# Designing a minibinder against a response regulatory domain

The target is a response regulatory domain-containing protein from Burkholderiaceae.

Target sequence: MHDKTVCIIDDEMAMRQSLESLVRSMGVRVRLYASAEAFLEQGRSGPLHCIVCDIQMQRMSGIELLACLRAGRCDVPVIFVTAHPSARRLLEARRLGAMCVLEKPFDPRELVQWLMRALARC

Starting binder: MKLTPEEKKRLAKRFGKLYYAQWRFAKKQPGPPPELLIRKIAEFFGLTLEEAREVYDEIEREQ

In silico complex, binder last:
């Protein structure tokens, strides 16, 4: 766990900070991004073992980010969170290979379980 | 390996804060009903309801 890195991408500061606090408590290194664009510019270098990403962000959505990553043959596990799921978005996320989609307010234990699965792939 | 009571309380507060933030910022509500969050906090880490209420009170003070 201590040699693993998780990126958190969420444009809401309070959510980003709360997610960071939880993930760091697992003994995992955390990098934070307020947007998909910032992640694409700065976050793709260095070790990365999982992405926790909000779906609905103002410019590039989390689903668009995943499509970009998979088109570039990046297979890093992606866990989505969203306040406003829809059948169309859930289907699209699954077709692109998202590990899961968690609807807010999700149980933090569920996020921890999915993170453990993602990080065990190494 | 067992968590100490202090470690349990710290983790419970982190879980509780994330749950609270989702309600406030994702659902645009003032926070979860107190009894719901207190019960969830107690369940997460095997805390008594009294201990969980103490954690809940700390979360509320920080909002």
């Amino acid at each position: 766990m201590h040699d693993k890195t998780v990126c958190i991408i969420d444009d809401e500061m309070a959510m980003r900070q709360s997610l960071e606090s939880l993930v760091r408590s697992m003994g995992v290194r955390v990098r934070l991004y307020a947007s998909a664009e910032a992640f694409l510019e700065q976050g793709r270098s260095g070790p990365l073992h999982c992405i926790v990403c909000d779906i609905q962000m103002q410019r590039m959505s989390g689903i668009e980010l995943l499509a970009c990553l998979r088109a570039g043959r990046c297979d890093v596990p992606v866990i989505f969170v969203t306040a406003h799921p829809s059948a169309r978005r859930l289907l699209e996320a699954r077709r692109l290979g998202a590990m899961c989609v968690l609807e807010k307010p999700f149980d933090p234990r569920e996020l921890v379980q999915w993170l453990m699965r993602a990080l065990a792939r190494c | 390996m067992k968590l100490t009571p202090e470690e349990k309380k710290r983790l419970a507060k982190r879980f509780g804060k994330l749950y609270y933030a989702q309600w406030r910022f994702a659902k645009k509500q003032p926070g979860p009903p107190p009894e719901l969050l207190i019960r969830k906090i107690a369940e997460f880490f095997g805390l008594t309801l009294e201990e969980a209420r103490e954690v809940y009170d700390e979360i509320e003070r920080e909002q």

All structures here are predicted, and every outcome rests on a computed assessment of their interfaces rather than on measurement.

## Round 1

On the binder's first helix, R14 hydrogen-bonds to target S21 and touches target S25. What does R14I do?

Result: The variant comes out far ahead in the prediction and becomes the current lead. I14 rests against target S21 and L22, suggesting that covering the leucine with a nonpolar side chain is worth more than the hydrogen bond. Elsewhere, binder F25 reaches target M15, and binder E43 gains a backbone hydrogen bond with target R109.

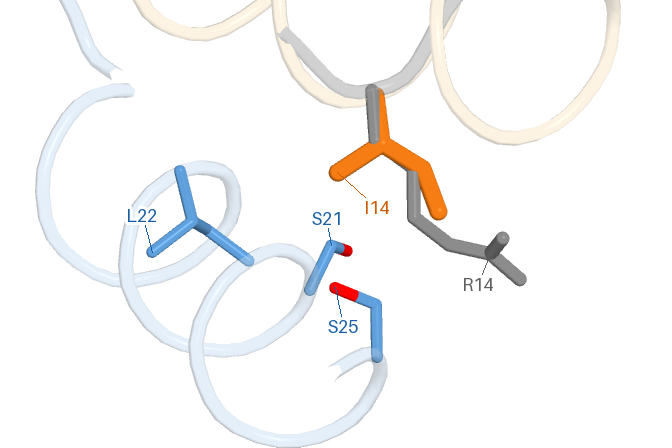
R14I beside target S21, L22 and S25, with the old side chain gray, the new one orange and target residues blue. These views use one predicted model apiece and draw its polar contacts as dashes; the text counts only contacts that most of the models share.

## Round 2

Binder K17 grazes target S18, while binder Q22 lies against target M15, K104, P105 and F106, hydrogen-bonding to the F106 backbone. How does K17A+Q22F fare?

Result: It falls far behind, with no reliable predicted placement on the target. A rigid ring may fit poorly at position 22, though neither substitution is tested alone.

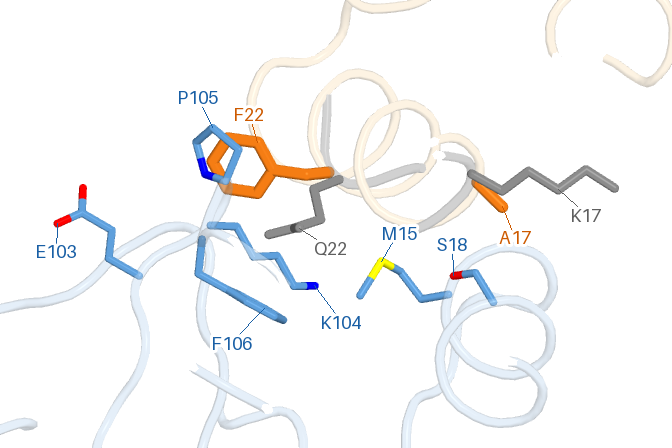
K17A+Q22F laid onto the earlier design's pose, near target M15, S18, K104 and F106.

## Round 3

Binder F15 sits among target L22, P108, R109 and V112. What happens with the larger ring of F15W?

Result: The prediction puts it far behind. W15 touches the same residues, but binder E43 loses its backbone hydrogen bond with target R109. The added bulk may shift the binder slightly.

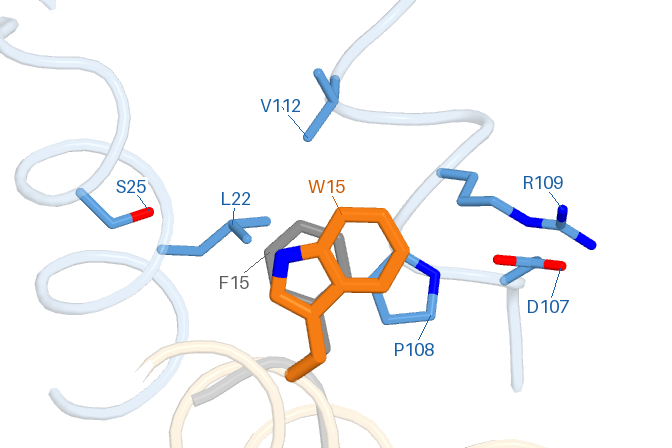
F15W among target L22, P108, R109 and V112.

## Round 4

Binder K2, in a loop, has no steady target contact, and binder W23 leans on target P105. What follows from K2E+W23Y?

Result: The two designs come out about level. E2 makes no steady contact either, and Y23 still meets the proline, which either aromatic ring seems able to cover. The current lead stays.

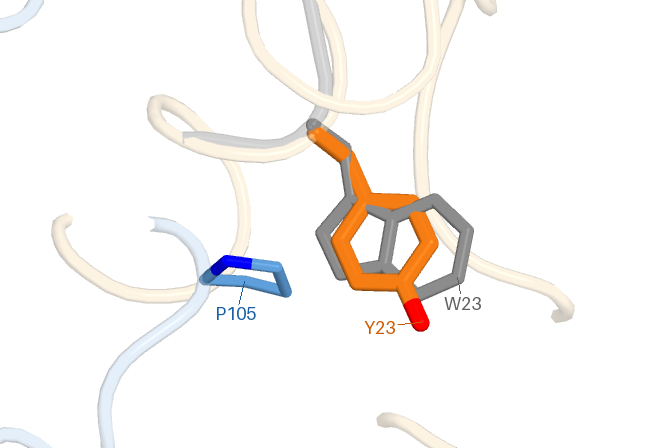
W23Y against target P105.

## Round 5

Binder I14 touches target S21 and L22, while F44, on the binder's second helix, touches target P108 and R109. How does I14F+F44W compare?

Result: This pair comes out behind in the prediction. F14 trades target L22 for S25, W44 keeps the same partners, and binder E43 loses its backbone hydrogen bond. Uncovering the leucine is one plausible cost.

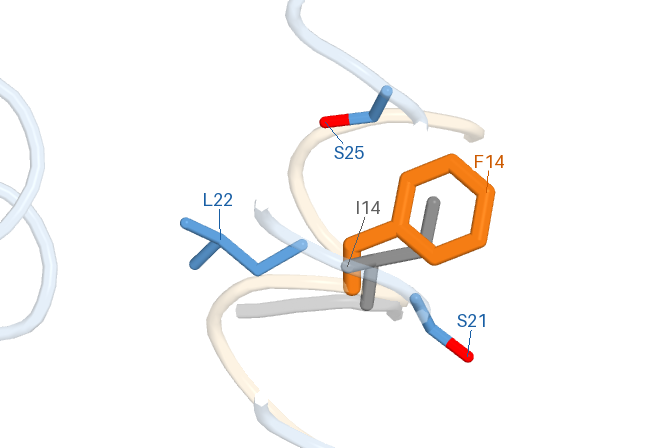
I14F near target S21, L22 and S25.

## Round 6

Binder I14 meets target S21 and L22, and binder Y19 meets target P105. Where does I14M+Y19F land?

Result: It lands far behind, and the modelled binder has no dependable position. No contacts are available to show whether methionine's flexibility or the missing tyrosine hydroxyl matters.

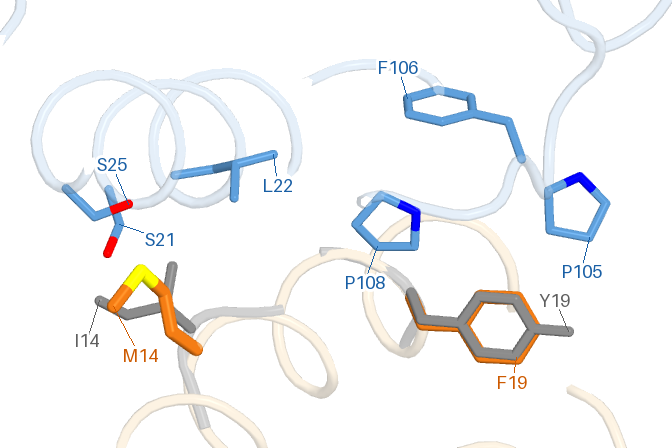
I14M+Y19F with target S21, L22, P105 and F106.

## Round 7

Binder Q22 lies beside target K104 and bonds to the F106 backbone, while binder F25 covers target E12 and M15. What does Q22R+F25M bring?

Result: The variant trails far behind, without a trustworthy predicted complex. Arginine's positive charge may be unwelcome so near target K104, but M25 could also contribute.

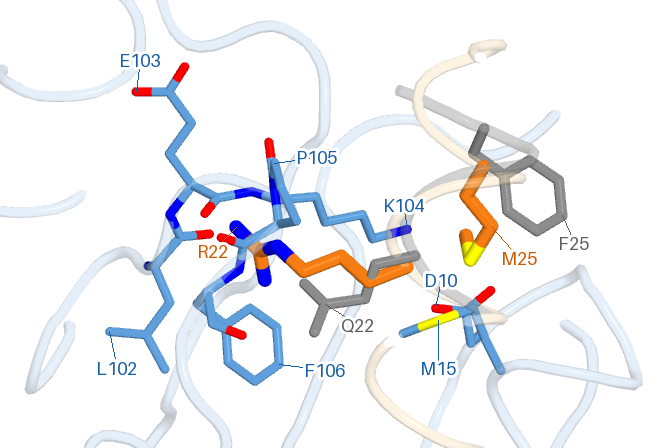
Q22R+F25M laid onto the earlier design's pose, near target D10, M15, K104 and F106.

## Round 8

Binder I14 contacts target S21 and L22, and binder A21 contacts target A14. What is the effect of I14Y+A21Y?

Result: The prediction leaves it far behind, with its placement uncertain. Two bulky rings may crowd the face of the helix that must lie along the target.

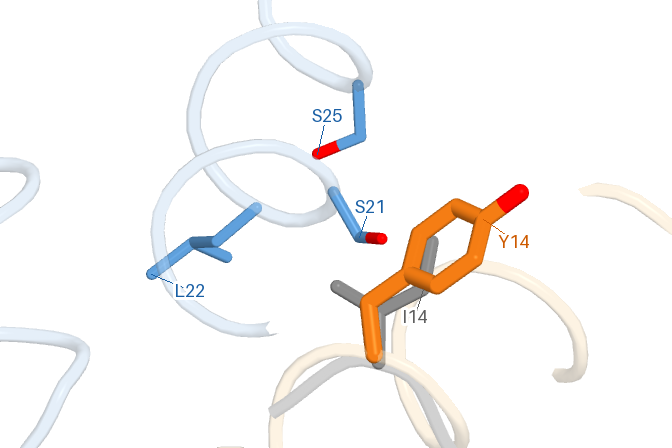
I14Y beside target S21, L22 and S25.

## Round 9

Binder Q22 nestles between target M15 and the K104–F106 loop. How does the shorter side chain of Q22T do?

Result: It comes out roughly even and is not kept. T22 preserves those contacts and the hydrogen bond to target F106, so it appears to do glutamine's job, although binder L18 and Y19 lose some packing.

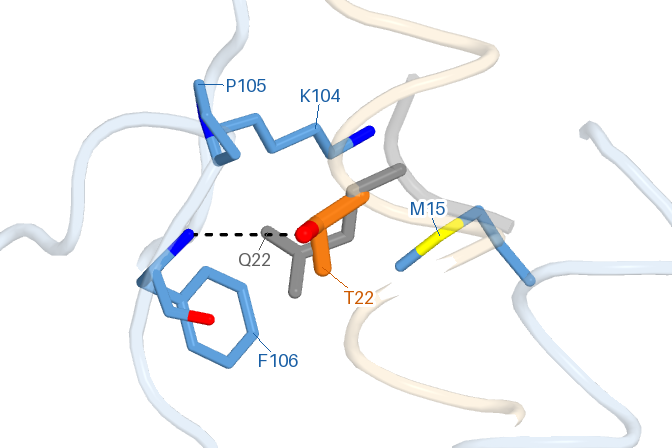
Q22T with target M15, K104, P105 and F106.

## Round 10

Binder F15 touches target L22, P108, R109 and V112, and binder F25 touches target E12 and M15. What comes of F15R+F25H?

Result: The pair finishes behind in the prediction. R15 retains only target P108, while H25 touches target E12 and hydrogen-bonds to K104. Putting a charge into a largely nonpolar patch probably costs more than the new bond returns.

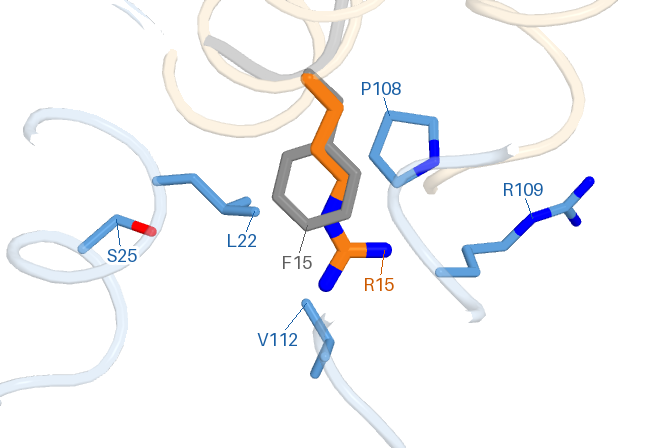
F15R near target L22, P108, R109 and V112.

## Round 11

Binder A21 touches target A14, and binder Q22 sits between target M15 and the K104–F106 loop. How does A21Q+Q22T fare?

Result: It comes out ahead in the prediction, and both substitutions join the current lead. Q21 reaches target M15 as well as A14, while T22 keeps the backbone hydrogen bond. Since Q22T alone is neutral, the gain likely comes from Q21's longer reach, perhaps helped by its smaller neighbour.

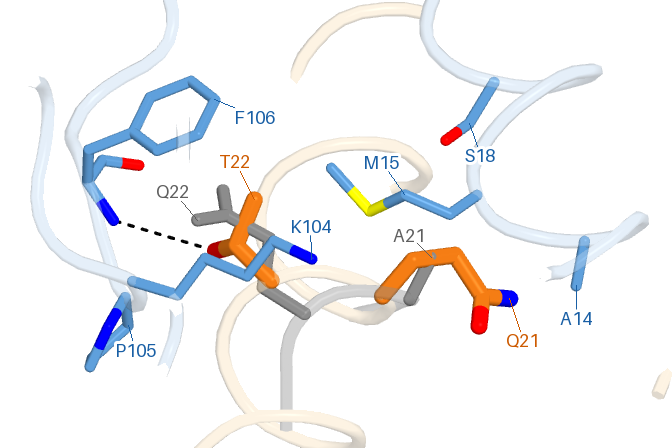
A21Q+Q22T beside target A14, M15, K104 and F106.

## Round 12

Binder T22 hydrogen-bonds to target F106, and binder F25 covers target E12, A14 and M15. What does T22M+F25R change?

Result: The predicted standing is about level, so the current lead stays. R25 forms salt bridges with target D10, D11, E12 and D54 but sits near the positive K104. M22 adds target P108 and gives up the hydrogen bond. These gains and costs may cancel.

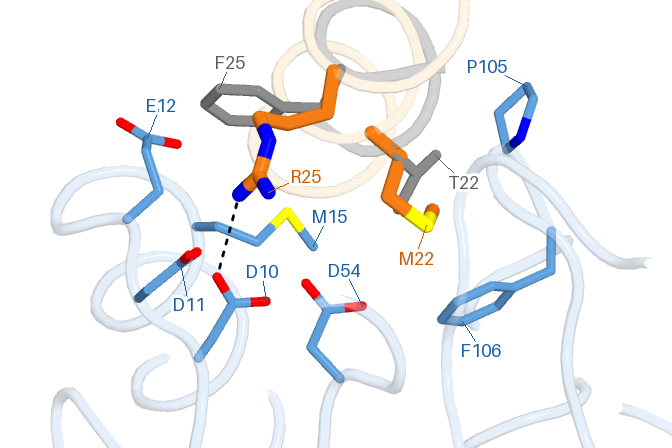
T22M+F25R with target D10, D11, E12, D54 and F106.

## Round 13

Binder I14 and F15 share target L22, with F15 also reaching target P108, R109 and V112. Where does I14H+F15M stand?

Result: It drops far behind in the prediction. H14 hydrogen-bonds to target S21, but binder M15 misses target V112, and binder L18 loses target M15 and L22. Poorer nonpolar packing is a likely reason.

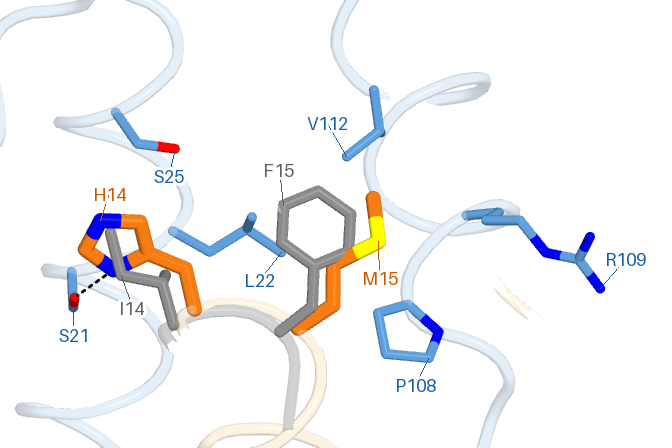
I14H+F15M near target S21, L22, P108 and V112.

## Round 14

Binder F25 lies over target E12, A14 and M15, and binder F44 over target P108 and R109. What happens with F25S+F44W?

Result: The prediction places it ahead, making it the current lead. Binder S25 hydrogen-bonds to target E12 and K104, and binder K28 gains a salt bridge with E12. W44 keeps the same partners, while binder T22 loses its hydrogen bond and binder K40 its salt bridge with target D107. A small polar residue plausibly suits the charged surroundings of position 25, but the credit belongs to the pair.

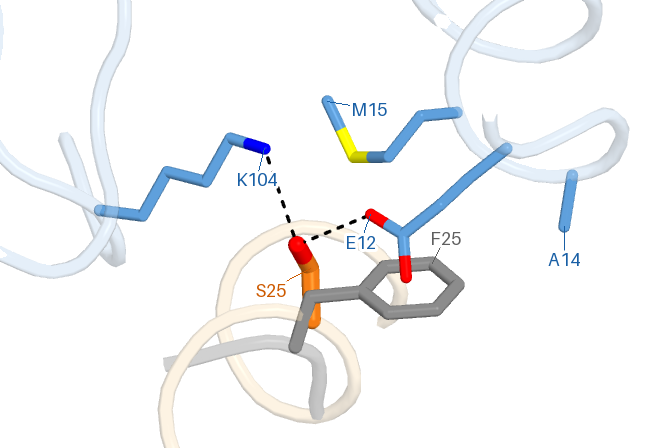
F25S among target E12, A14, M15 and K104.

## Round 15

Binder Q21 now touches target A14 and S18, and binder T22 touches target M15 and the K104–F106 loop. How does Q21Y+T22W compare?

Result: It comes out far behind in the prediction. Y21 adds target M15, and W22 extends to target V81, P108 and L111. However, binder L18 and Y19 lose contacts, and binder S25 loses its bond to target E12. The large rings may push their neighbours out of place.

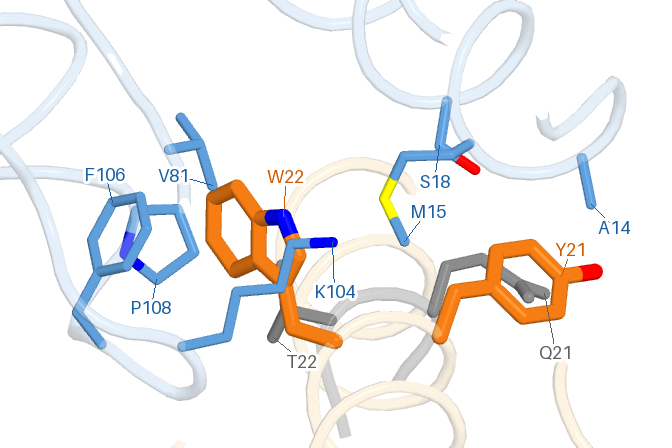
Q21Y+T22W with target A14, M15, V81, F106 and L111.

## Round 16

Binder K9 makes no lasting target contact, while binder F15 meets target L22, P108, R109 and V112. What does K9R+F15H do?

Result: It finishes about level and is not adopted. R9 stays off the interface, H15 keeps only target L22 and P108, and binder W44 gains target D107. The contacts do not clearly explain this tolerance, though histidine does preserve a flat ring.

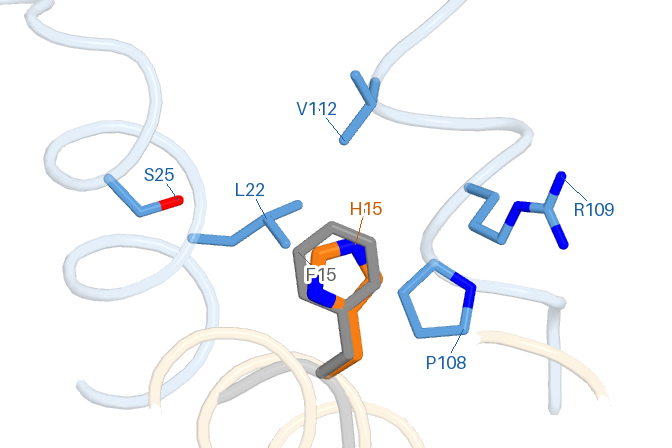
F15H near target L22, P108, R109 and V112.

## What the predictions favor

The best design is the one from round 14, carrying R14I+A21Q+Q22T+F25S+F44W. It comes out far ahead of the start, with a confidently predicted interface.

Final binder: MKLTPEEKKRLAKIFGKLYYQTWRSAKKQPGPPPELLIRKIAEWFGLTLEEAREVYDEIEREQ

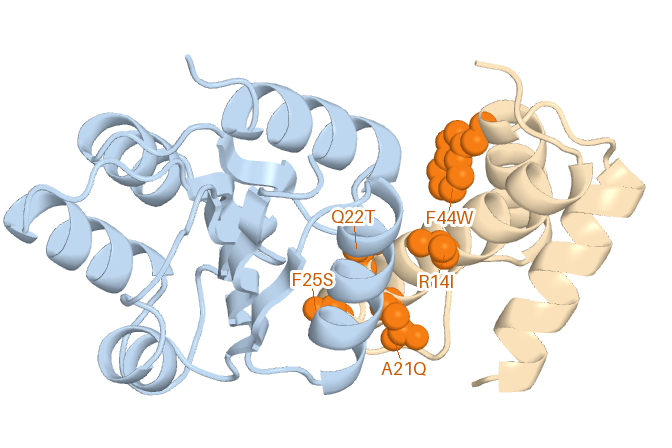
The final complex, with the target pale blue, the binder pale orange and side chains that differ from the start as orange spheres.

The predictions favor a nonpolar face on the binder's first helix, where I14, F15 and L18 cover the patch around target L22 and P108. Isoleucine at 14 has the clearest support. Position 15 suits a modest ring, with histidine tolerated and tryptophan strongly disfavored. Aromatic residues at binder positions 19, 23 and 44 cover target P105 and P108.

Toward target M15, E12 and K104, the favored binder residues are polar: glutamine at 21, threonine or glutamine at 22, and serine at 25 (tested only with W44), supported by K28. The predictions discourage aromatic rings at binder positions 14, 21 and 22 and arginine at 15 or 22, though each of these warnings rests on paired substitutions.